Scientist: The target is a bacterial stress-response A/B barrel domain-containing protein.

Target sequence: MLDHYVMFKLKAEYKKDLGEIVKQLKQLQKDVPAIKYSEVLVDQLHGPNSFDVMFHIRVANKETFKKDYMLHPKHIPVQKYIEARVCGIADIDVES

Starting nanobody, numbered sequentially along its chain: EVQLVESGGGLVQAGGFLRLSCELRGSTFSNYIMAWFRQAPGKEREFVAGMFPDGSTTEFVKGRFTISRDNAKSTVYLQMSSLKPEDTAIYFCARFKFNGYTPSSIFDIYWGRGTQVTVSS

The two are predicted to dock like this:
């Protein structure tokens, strides 16, 4: 299994779009069959080192991540929407 | 200069078949994903099928569309079956590199001009 964790920090002018980002991230579980498990976490402390949202997905392996998740026609527009609105991105990927 | 030349589009009745062709000129398949995208009226261009450098494929139209290639002809195909009116779109061939590890993972992309597929009910 591959676990992909990604955190986003929104630009100040786009903080109002957090709800829509969460909605779109949650919808990916329904739209992308390769996702076996997903989780959307919203930051609640808002510290100087805090990001705004974390997205976690579990897929079968690295190839499934590349071929069936990253290139999925429902994922690509979500990625573009988020990328236009963030000032920071961090991720970690763990295969077990 | 890299060029992608699509052909094979047209008007077809629902339930029908088409095979789209894309000739790659000025490049090889090595280290590139060859892919088909489509853009329906009023919609964004969406990924349909791709072939990775190792010859493996990914296809997103539930068993109805199959990507293949002929290395001798430098040509990539999209075999379309059981066509539906919702498949009506301009189909674009693309050649790109794919990082796979970053959010913006598609780069070094070249597009064909597209070929129209119209599926009547």
């Amino acid at each position: 299994m591959l676990d992909h964790y990604v955190m986003f920090k929104l630009k100040a002018e786009y903080k109002k779009d957090l709800g829509e980002i969460v909605k779109q991230l949650k919808q990916l579980q329904k739209d992308v069959p390769a996702i076996k498990y997903s989780e959307v976490l919203v930051d609640q402390l808002h510290g100087p080192n805090s990001f705004d949202v974390m997205f976690h997905i579990r897929v079968a392996n690295k190839e499934t991540f590349k071929k069936d998740y990253m290139l999925h026609p429902k994922h690509i527009p979500v990625q573009k929407y988020i990328e236009a609105r963030v000032c920071g991105i961090a991720d970690i990927d763990v295969e077990s | 200069e890299v060029q992608l030349v699509e052909s094979g589009g047209g008007l077809v009745q629902a339930g029908g078949f088409l095979r789209l062709s894309c000739e790659l000129r000025g490049s090889t398949f090595s280290n590139y994903i060859m892919a088909w995208f489509r853009q329906a009226p009023g919609k964004e261009r969406e990924f349909v099928a791709g072939m990775f450098p190792d010859g493996s494929t990914t296809e997103f139209v539930k068993g109805r569309f199959t990507i293949s290639r002929d290395n001798a002809k430098s040509t990539v195909y999209l075999q379309m079956s059981s066509l539906k009116p919702e498949d009506t779109a301009i189909y674009f061939c693309a050649r790109f590199k794919f990082n796979g590890y970053t959010p913006s993972s598609i780069f070094d992309i070249y597009w064909g001009r597209g070929t129209q597929v119209t599926v009547s009910s």

All structures and outcomes here are computed predictions, untested by experiment.

I'm deciding whether to order Ser56Asp, in CDR2, where the serine hydrogen-bonds to the target's Lys67. Is it predicted to bind better or worse than the starting design?

Colleague: Better, and it becomes the parent sequence. The aspartate rests against the target's Lys67 and forms a salt bridge with it, which probably outweighs repulsion from the target's nearby Glu63.

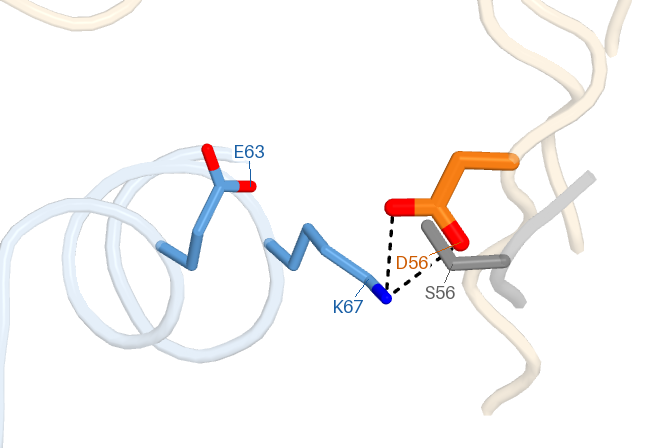
Ser56Asp, with the old side chain gray, the new one orange, and target residues Glu63 and Lys67 blue. These views use one predicted model apiece and draw its polar contacts as dashes; only those that persist from model to model count as bonds in the text.

Scientist: In CDR3, Phe96 packs against the target's Leu71, and Phe98 against its Lys66, Met70 and Leu71. With Phe96Leu/Phe98Tyr, is modelled binding tightened or loosened?

Colleague: Tightened, by the look of the prediction, so both carry forward. Leu96 only grazes target Leu71, and Tyr98 keeps just Met70. Elsewhere, the binder's Ile33, Phe37 and Phe52 gain contacts with target Leu71, Ile76 and Met70, respectively. The pair may let neighbouring side chains settle closer.

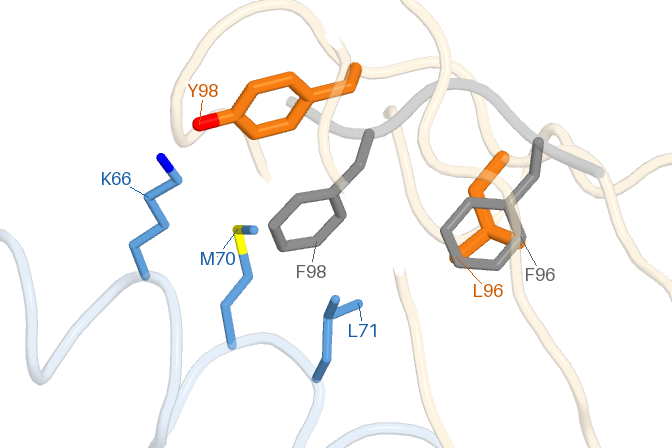
Phe96Leu/Phe98Tyr beside target Lys66, Met70 and Leu71.

Scientist: Thr58 in CDR2 lies against the target's Lys67 and hydrogen-bonds to its backbone, while Phe107 in CDR3 contacts target Lys80. Does Thr58Tyr/Phe107Ser improve predicted binding?

Colleague: No, it makes predicted binding far worse, and the parent sequence stays. No reliable bound structure emerges, so crowding by the tyrosine and lost aromatic packing are only guesses.

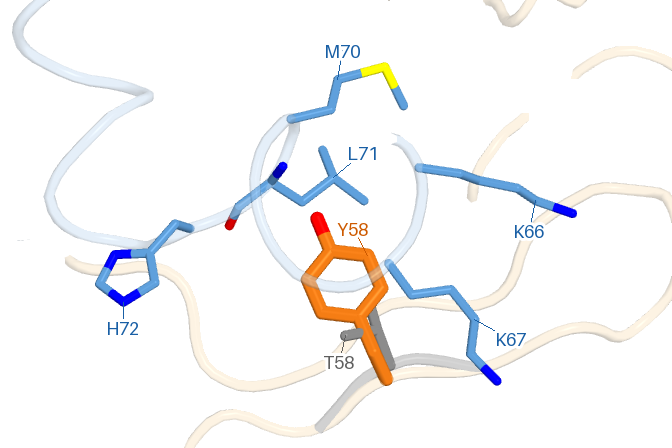
Thr58Tyr, overlaid on the parent's pose, near target Lys66, Lys67, Met70, Leu71 and His72.

Scientist: Tyr101 in CDR3 just brushes the target's Phe65, Met70 and Asp93. True or false: Tyr101Phe would boost computed affinity.

Colleague: False; computed affinity goes down, so tyrosine stays. Phenylalanine still brushes target Phe65 and Met70, but not Asp93. The binder's Thr58 gains contact with target Leu71, while its Thr57 loses a backbone hydrogen bond to target Lys67. The hydroxyl seems useful, though these light contacts don't establish why.

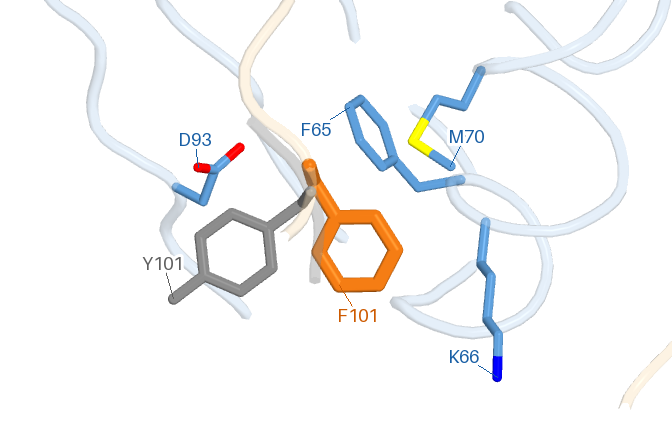
Tyr101Phe among target Phe65, Lys66, Met70 and Asp93.

Scientist: In CDR3, Leu96 grazes target Leu71, and Ile106 sits against target Ile76 and Gln79. If I order Leu96Phe/Ile106Val, should I expect better or worse binding than the parent sequence?

Colleague: Worse; predicted binding drops, and neither is kept. Phe96 regains its packing with target Leu71, but Val106 only skims target Glu83, and the binder's Thr57 loses its backbone hydrogen bond. Valine may be too short here, although the two effects aren't separated.

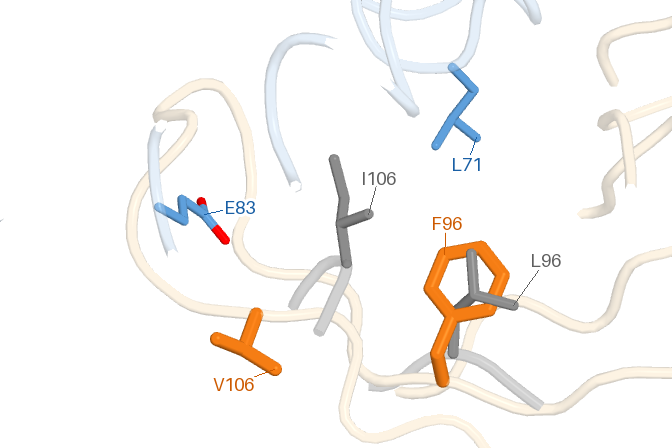
Leu96Phe/Ile106Val near target Leu71 and Glu83, with the parent overlaid on the new pose.

Scientist: Phe52 in CDR2 contacts target Lys66, Met70 and Leu71. In CDR3, Tyr98 rests on that methionine, and Tyr101 brushes it along with target Phe65 and Asp93. Does Phe52Ile/Tyr98Ser/Tyr101Trp tighten or loosen modelled binding?

Colleague: It appears to loosen greatly in the prediction, so the candidate is dropped. Its placement on the target is uncertain. Removing two rings around target Met70 could cost hydrophobic packing, and tryptophan may fit poorly.

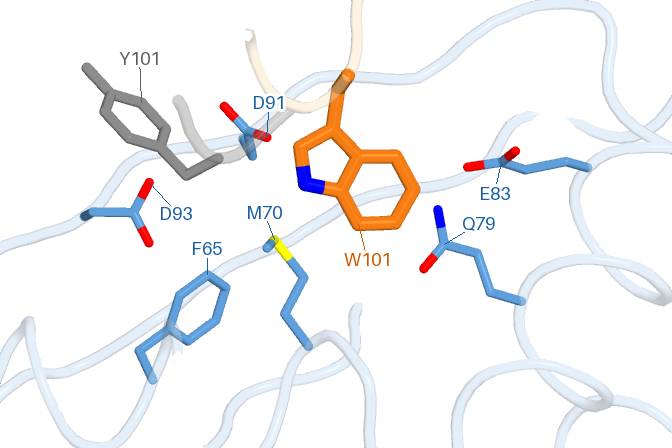
Tyr101Trp, overlaid on the parent's pose, with target residues including Phe65, Met70 and Asp93.

Scientist: The binder's Thr58 touches target Lys67 and hydrogen-bonds to its backbone, while Ser104 in CDR3 hardly reaches target Glu83. Does Thr58Ala/Ser104Ile improve predicted binding?

Colleague: Yes, and this becomes the parent sequence. Ala58 keeps the contact without the hydrogen bond. Ile104 packs against target Leu71 and makes a backbone hydrogen bond to target Gln79. The binder's Asp56 leaves target Lys67 and Glu63 for Lys66, and its Phe107 reaches target Ala84. Covering the hydrophobic leucine plausibly helps, but neither substitution can take sole credit.

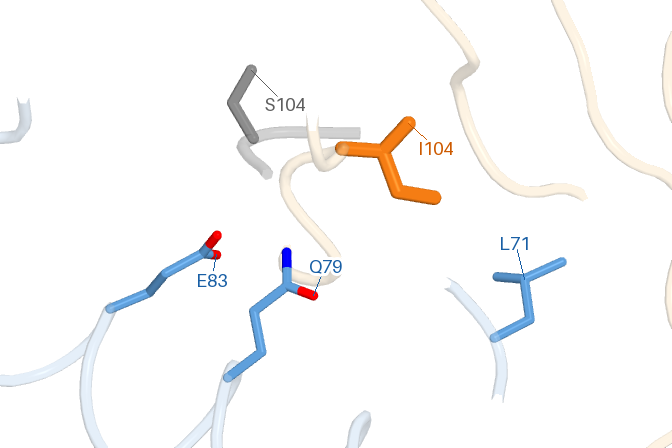
Ser104Ile beside target Leu71, Gln79 and Glu83.

Scientist: Thr57 in CDR2 grazes target Lys67. In CDR3, Thr102 lightly touches target Met70 and Asp91, as Pro103 does target His4, Gln79 and Asp91. True or false: Thr57Ala/Thr102Gly/Pro103Gly would raise expected affinity.

Colleague: True, expected affinity goes up, and all three carry forward. Ala57 still grazes target Lys67, Gly102 has no lasting contact, and Gly103 skims target Met70. The binder's Ile106 trades target Ile76 for Glu83, and its Phe107 gains packing against target Lys80. Glycine allows unusual backbone angles, which may help the loop seat those larger side chains.

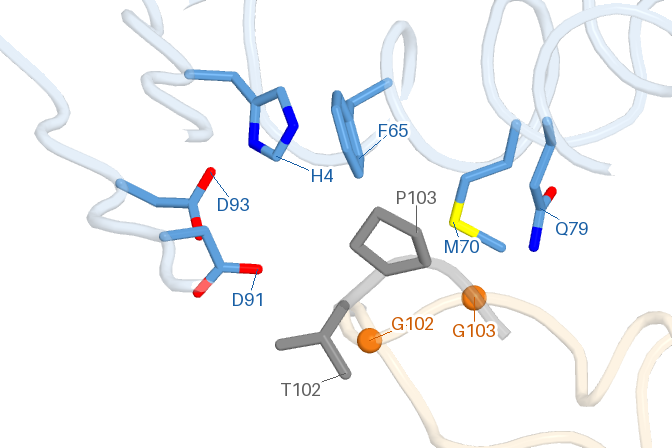
Thr102Gly/Pro103Gly with target residues including His4, Met70, Gln79 and Asp91.

Scientist: In CDR3, Tyr101 now lies against target Lys62 and Phe65, while Ile104 engages target Leu71 and Gln79. With Tyr101Ile/Ile104Leu, is predicted binding tightened or loosened?

Colleague: Loosened, by the look of the model, so neither stays. Ile101 contacts target Phe65 and Lys66, but Leu104 merely brushes target Glu83, which the binder's Ile106 stops packing against. Leucine and isoleucine are similarly hydrophobic, so shape may matter at 104, though losing the tyrosine could also explain the drop.

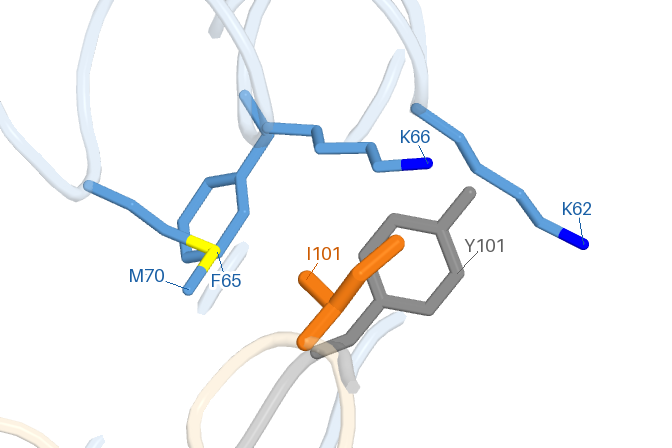
Tyr101Ile near target Lys62, Phe65, Lys66 and Met70.

Scientist: The binder's Ala58 touches target Lys67, and its Phe107 lies across target Lys80, Glu83 and Ala84. Does Ala58Ser/Phe107Pro improve computed binding?

Colleague: No, computed binding worsens, and the parent sequence stands. Serine restores the hydrogen bond to the backbone of target Lys67, but proline makes no steady contact, and the binder's Ile106 loses target Glu83. The bond probably cannot repay the loss of a ring lying along the helix.

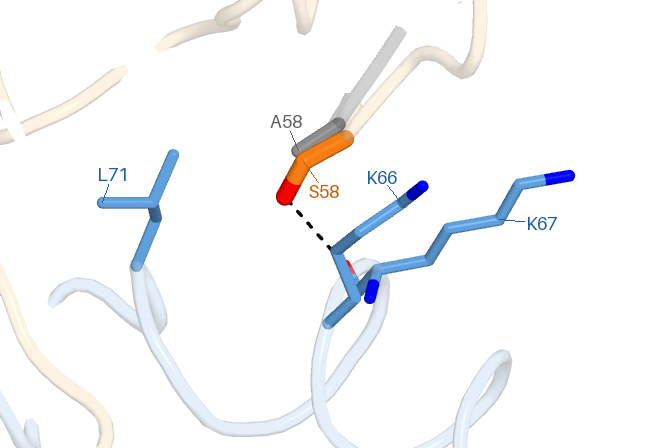
Ala58Ser beside target Lys66, Lys67 and Leu71.

Scientist: I'm considering ordering Phe52Glu/Leu96Tyr/Gly100Trp. The binder's Phe52 contacts target Lys66 and Leu71, while CDR3's Leu96 and Gly100 graze target Leu71 and Met70, respectively. Is predicted binding better or worse?

Colleague: Far worse; predicted binding falls sharply, and none is kept. There is no dependable complex to inspect. Glutamate might suit the lysine, but it would put a charge beside the target's leucine, and the two added rings may lack room.

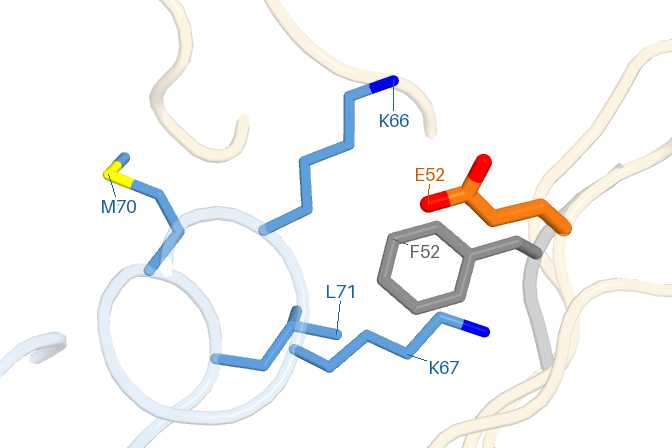
Phe52Glu with target Lys66, Lys67, Met70 and Leu71.

Scientist: Asp54 in CDR2 forms a salt bridge with target Lys66, and Ile106 in CDR3 nestles against target Gln79, Lys80 and Glu83. With Asp54Trp/Ile106Leu, is modelled binding tighter or looser?

Colleague: Much looser, judging by the prediction, so the parent sequence is unchanged. The candidate finds no convincing position. Tryptophan cannot form the salt bridge, and leucine branches differently from isoleucine; either might be responsible.

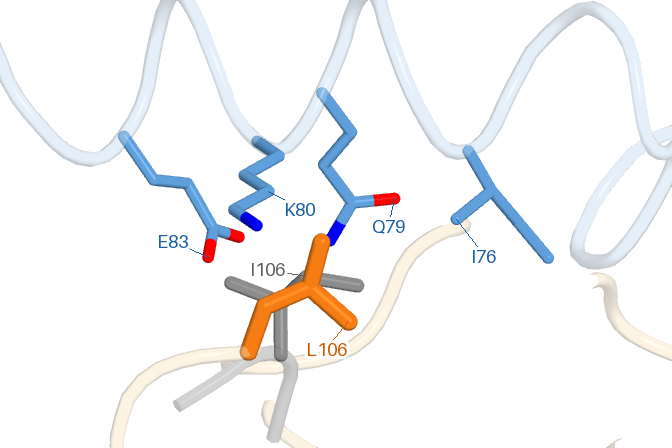
Ile106Leu among target Ile76, Gln79, Lys80 and Glu83.

Scientist: The binder's Asp56 also forms a salt bridge with target Lys66. Its Tyr98 rests on target Met70, and its Tyr101 on target Lys62 and Phe65. Does Asp56Trp/Tyr98Gln/Tyr101Leu improve predicted binding?

Colleague: No, predicted binding is far worse, and the candidate is set aside. The binder shifts: Trp56 contacts target Glu63, Lys66 and Lys67, Gln98 keeps target Met70, and Leu101 moves to target Phe8, Ile82, Glu83 and Ile89. Binder Asn99 gains a hydrogen bond to target Gln79, but binder Ile33 loses target Leu71, and framework Phe47 loses target Pro73 and Ile76. The new contacts apparently cannot replace that packing and the salt bridge.

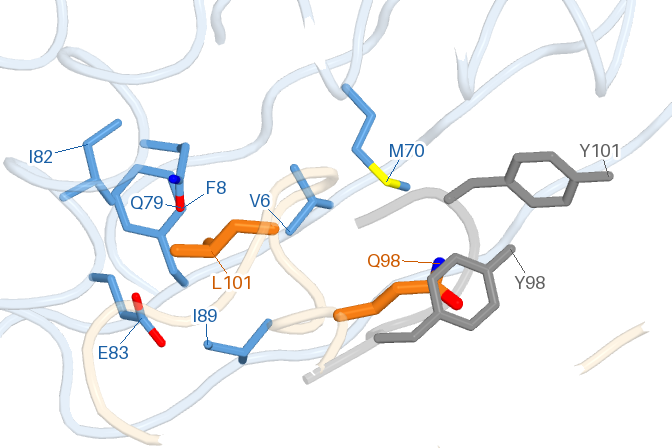
Tyr98Gln/Tyr101Leu near target Phe8, Met70, Ile82, Glu83 and Ile89, with the parent overlaid on the new pose.

Scientist: The binder's Phe52 sits against target Lys66 and Leu71, and its Phe107 against target Lys80, Glu83 and Ala84. True or false: Phe52Asp/Phe107Tyr would boost computed affinity.

Colleague: False; computed affinity goes down steeply, and both phenylalanines stay. The bound arrangement is too uncertain to interpret. Isoleucine, glutamate and aspartate at 52 all accompany large losses, suggesting the ring matters, though each comes with other substitutions.

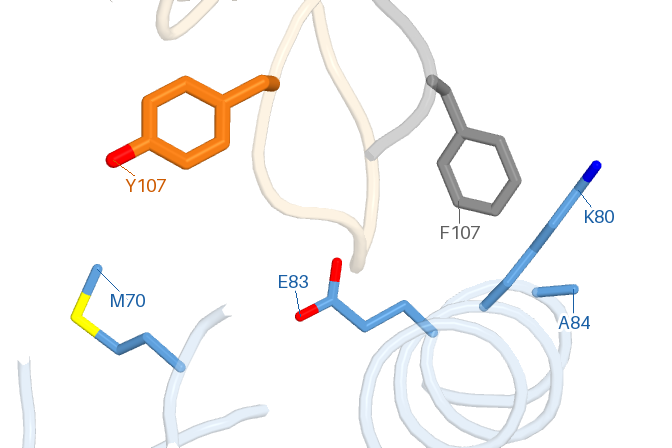
Phe107Tyr, overlaid on the parent's pose, near target Met70, Lys80, Glu83 and Ala84.

Scientist: Suppose I order Ile106Gln, changing the CDR3 residue that contacts target Gln79, Lys80 and Glu83. Is it expected to bind better or worse?

Colleague: Far worse; expected binding drops heavily, so isoleucine stays. Glutamine keeps only target Lys80. The binder's Phe52 gains target Met70, but its Phe107 loses target Lys80 and Ala84. Isoleucine probably fits against the nonpolar stems of the target's polar side chains and helps position the neighbouring ring.

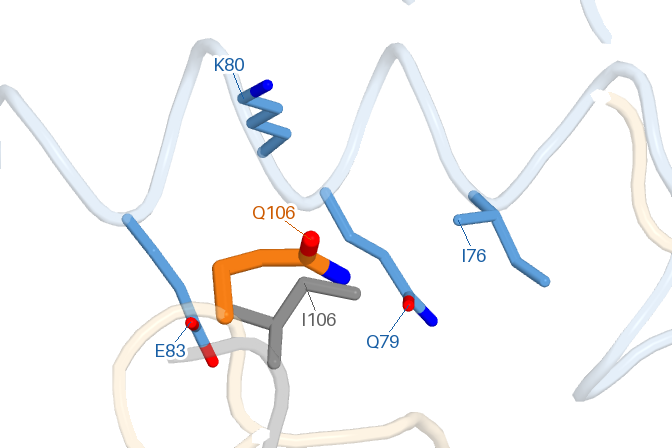
Ile106Gln beside target Ile76, Gln79, Lys80 and Glu83.

Scientist: The binder's Asp56 pairs with target Lys66, and its Gly100 skims target Met70. With Asp56Lys/Gly100Met, is predicted binding tightened or loosened?

Colleague: Greatly loosened, by the look of the prediction, and neither is kept. No trustworthy pose is available. Lysine would plausibly be repelled by the target's Lys66 and Lys67, and methionine may disturb a loop shape that relies on glycine.

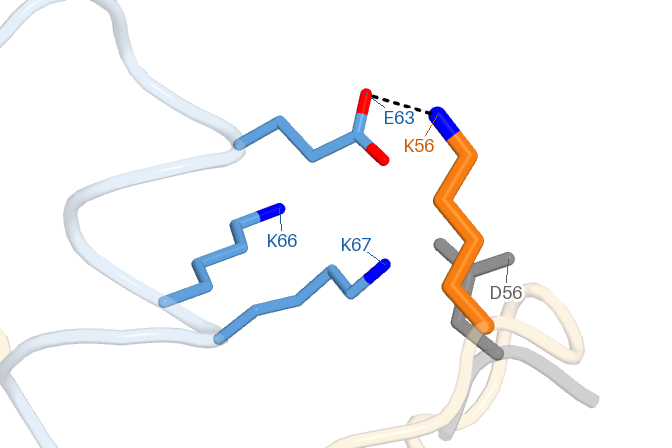
Asp56Lys near target Glu63, Lys66 and Lys67.

Scientist: Which design comes out best overall?

Colleague: The one carrying Ser56Asp/Thr57Ala/Thr58Ala/Phe96Leu/Phe98Tyr/Thr102Gly/Pro103Gly/Ser104Ile. It is predicted to bind far better than the start, with a confidently modelled interface.

Its sequence: EVQLVESGGGLVQAGGFLRLSCELRGSTFSNYIMAWFRQAPGKEREFVAGMFPDGDAAEFVKGRFTISRDNAKSTVYLQMSSLKPEDTAIYFCARLKYNGYGGISIFDIYWGRGTQVTVSS

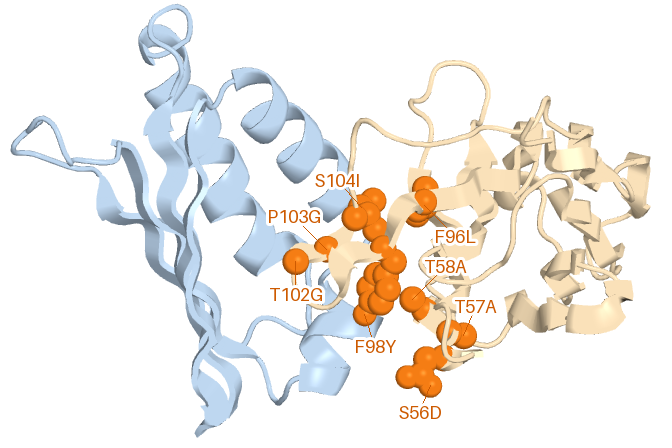
The final complex, with the target pale blue, the binder pale orange, and side chains that differ from the start as orange spheres.

Scientist: What does this target want from a binder?

Colleague: The predictions favor hydrophobic cover around the target's Leu71, supplied by the binder's Ile33, Phe47, Phe52, Phe60 and Ile104. The framework takes part: Phe37, Phe47 and Phe60 together also cover target His72, Pro73 and Ile76. In CDR2, they favor aspartates at 54 and 56 facing target Lys66, and a small residue at 58.

In CDR3, they favor Tyr98 on target Met70, Tyr101 on target Lys62 and Phe65, glycines at 102 and 103, and Ile106 and Phe107 along the target helix from Gln79 to Ala84. Evidence is most direct for the binder's Asp56, Tyr101 and Ile106, where single substitutions isolate the effect.

The predictions argue against removing the hydroxyl at binder position 101 or putting a polar residue at 106. More tentatively, they disfavor losing the rings at 52 and 107, replacing either aspartate, adding bulk at 58 or 100, and treating leucine or valine as interchangeable with isoleucine in CDR3.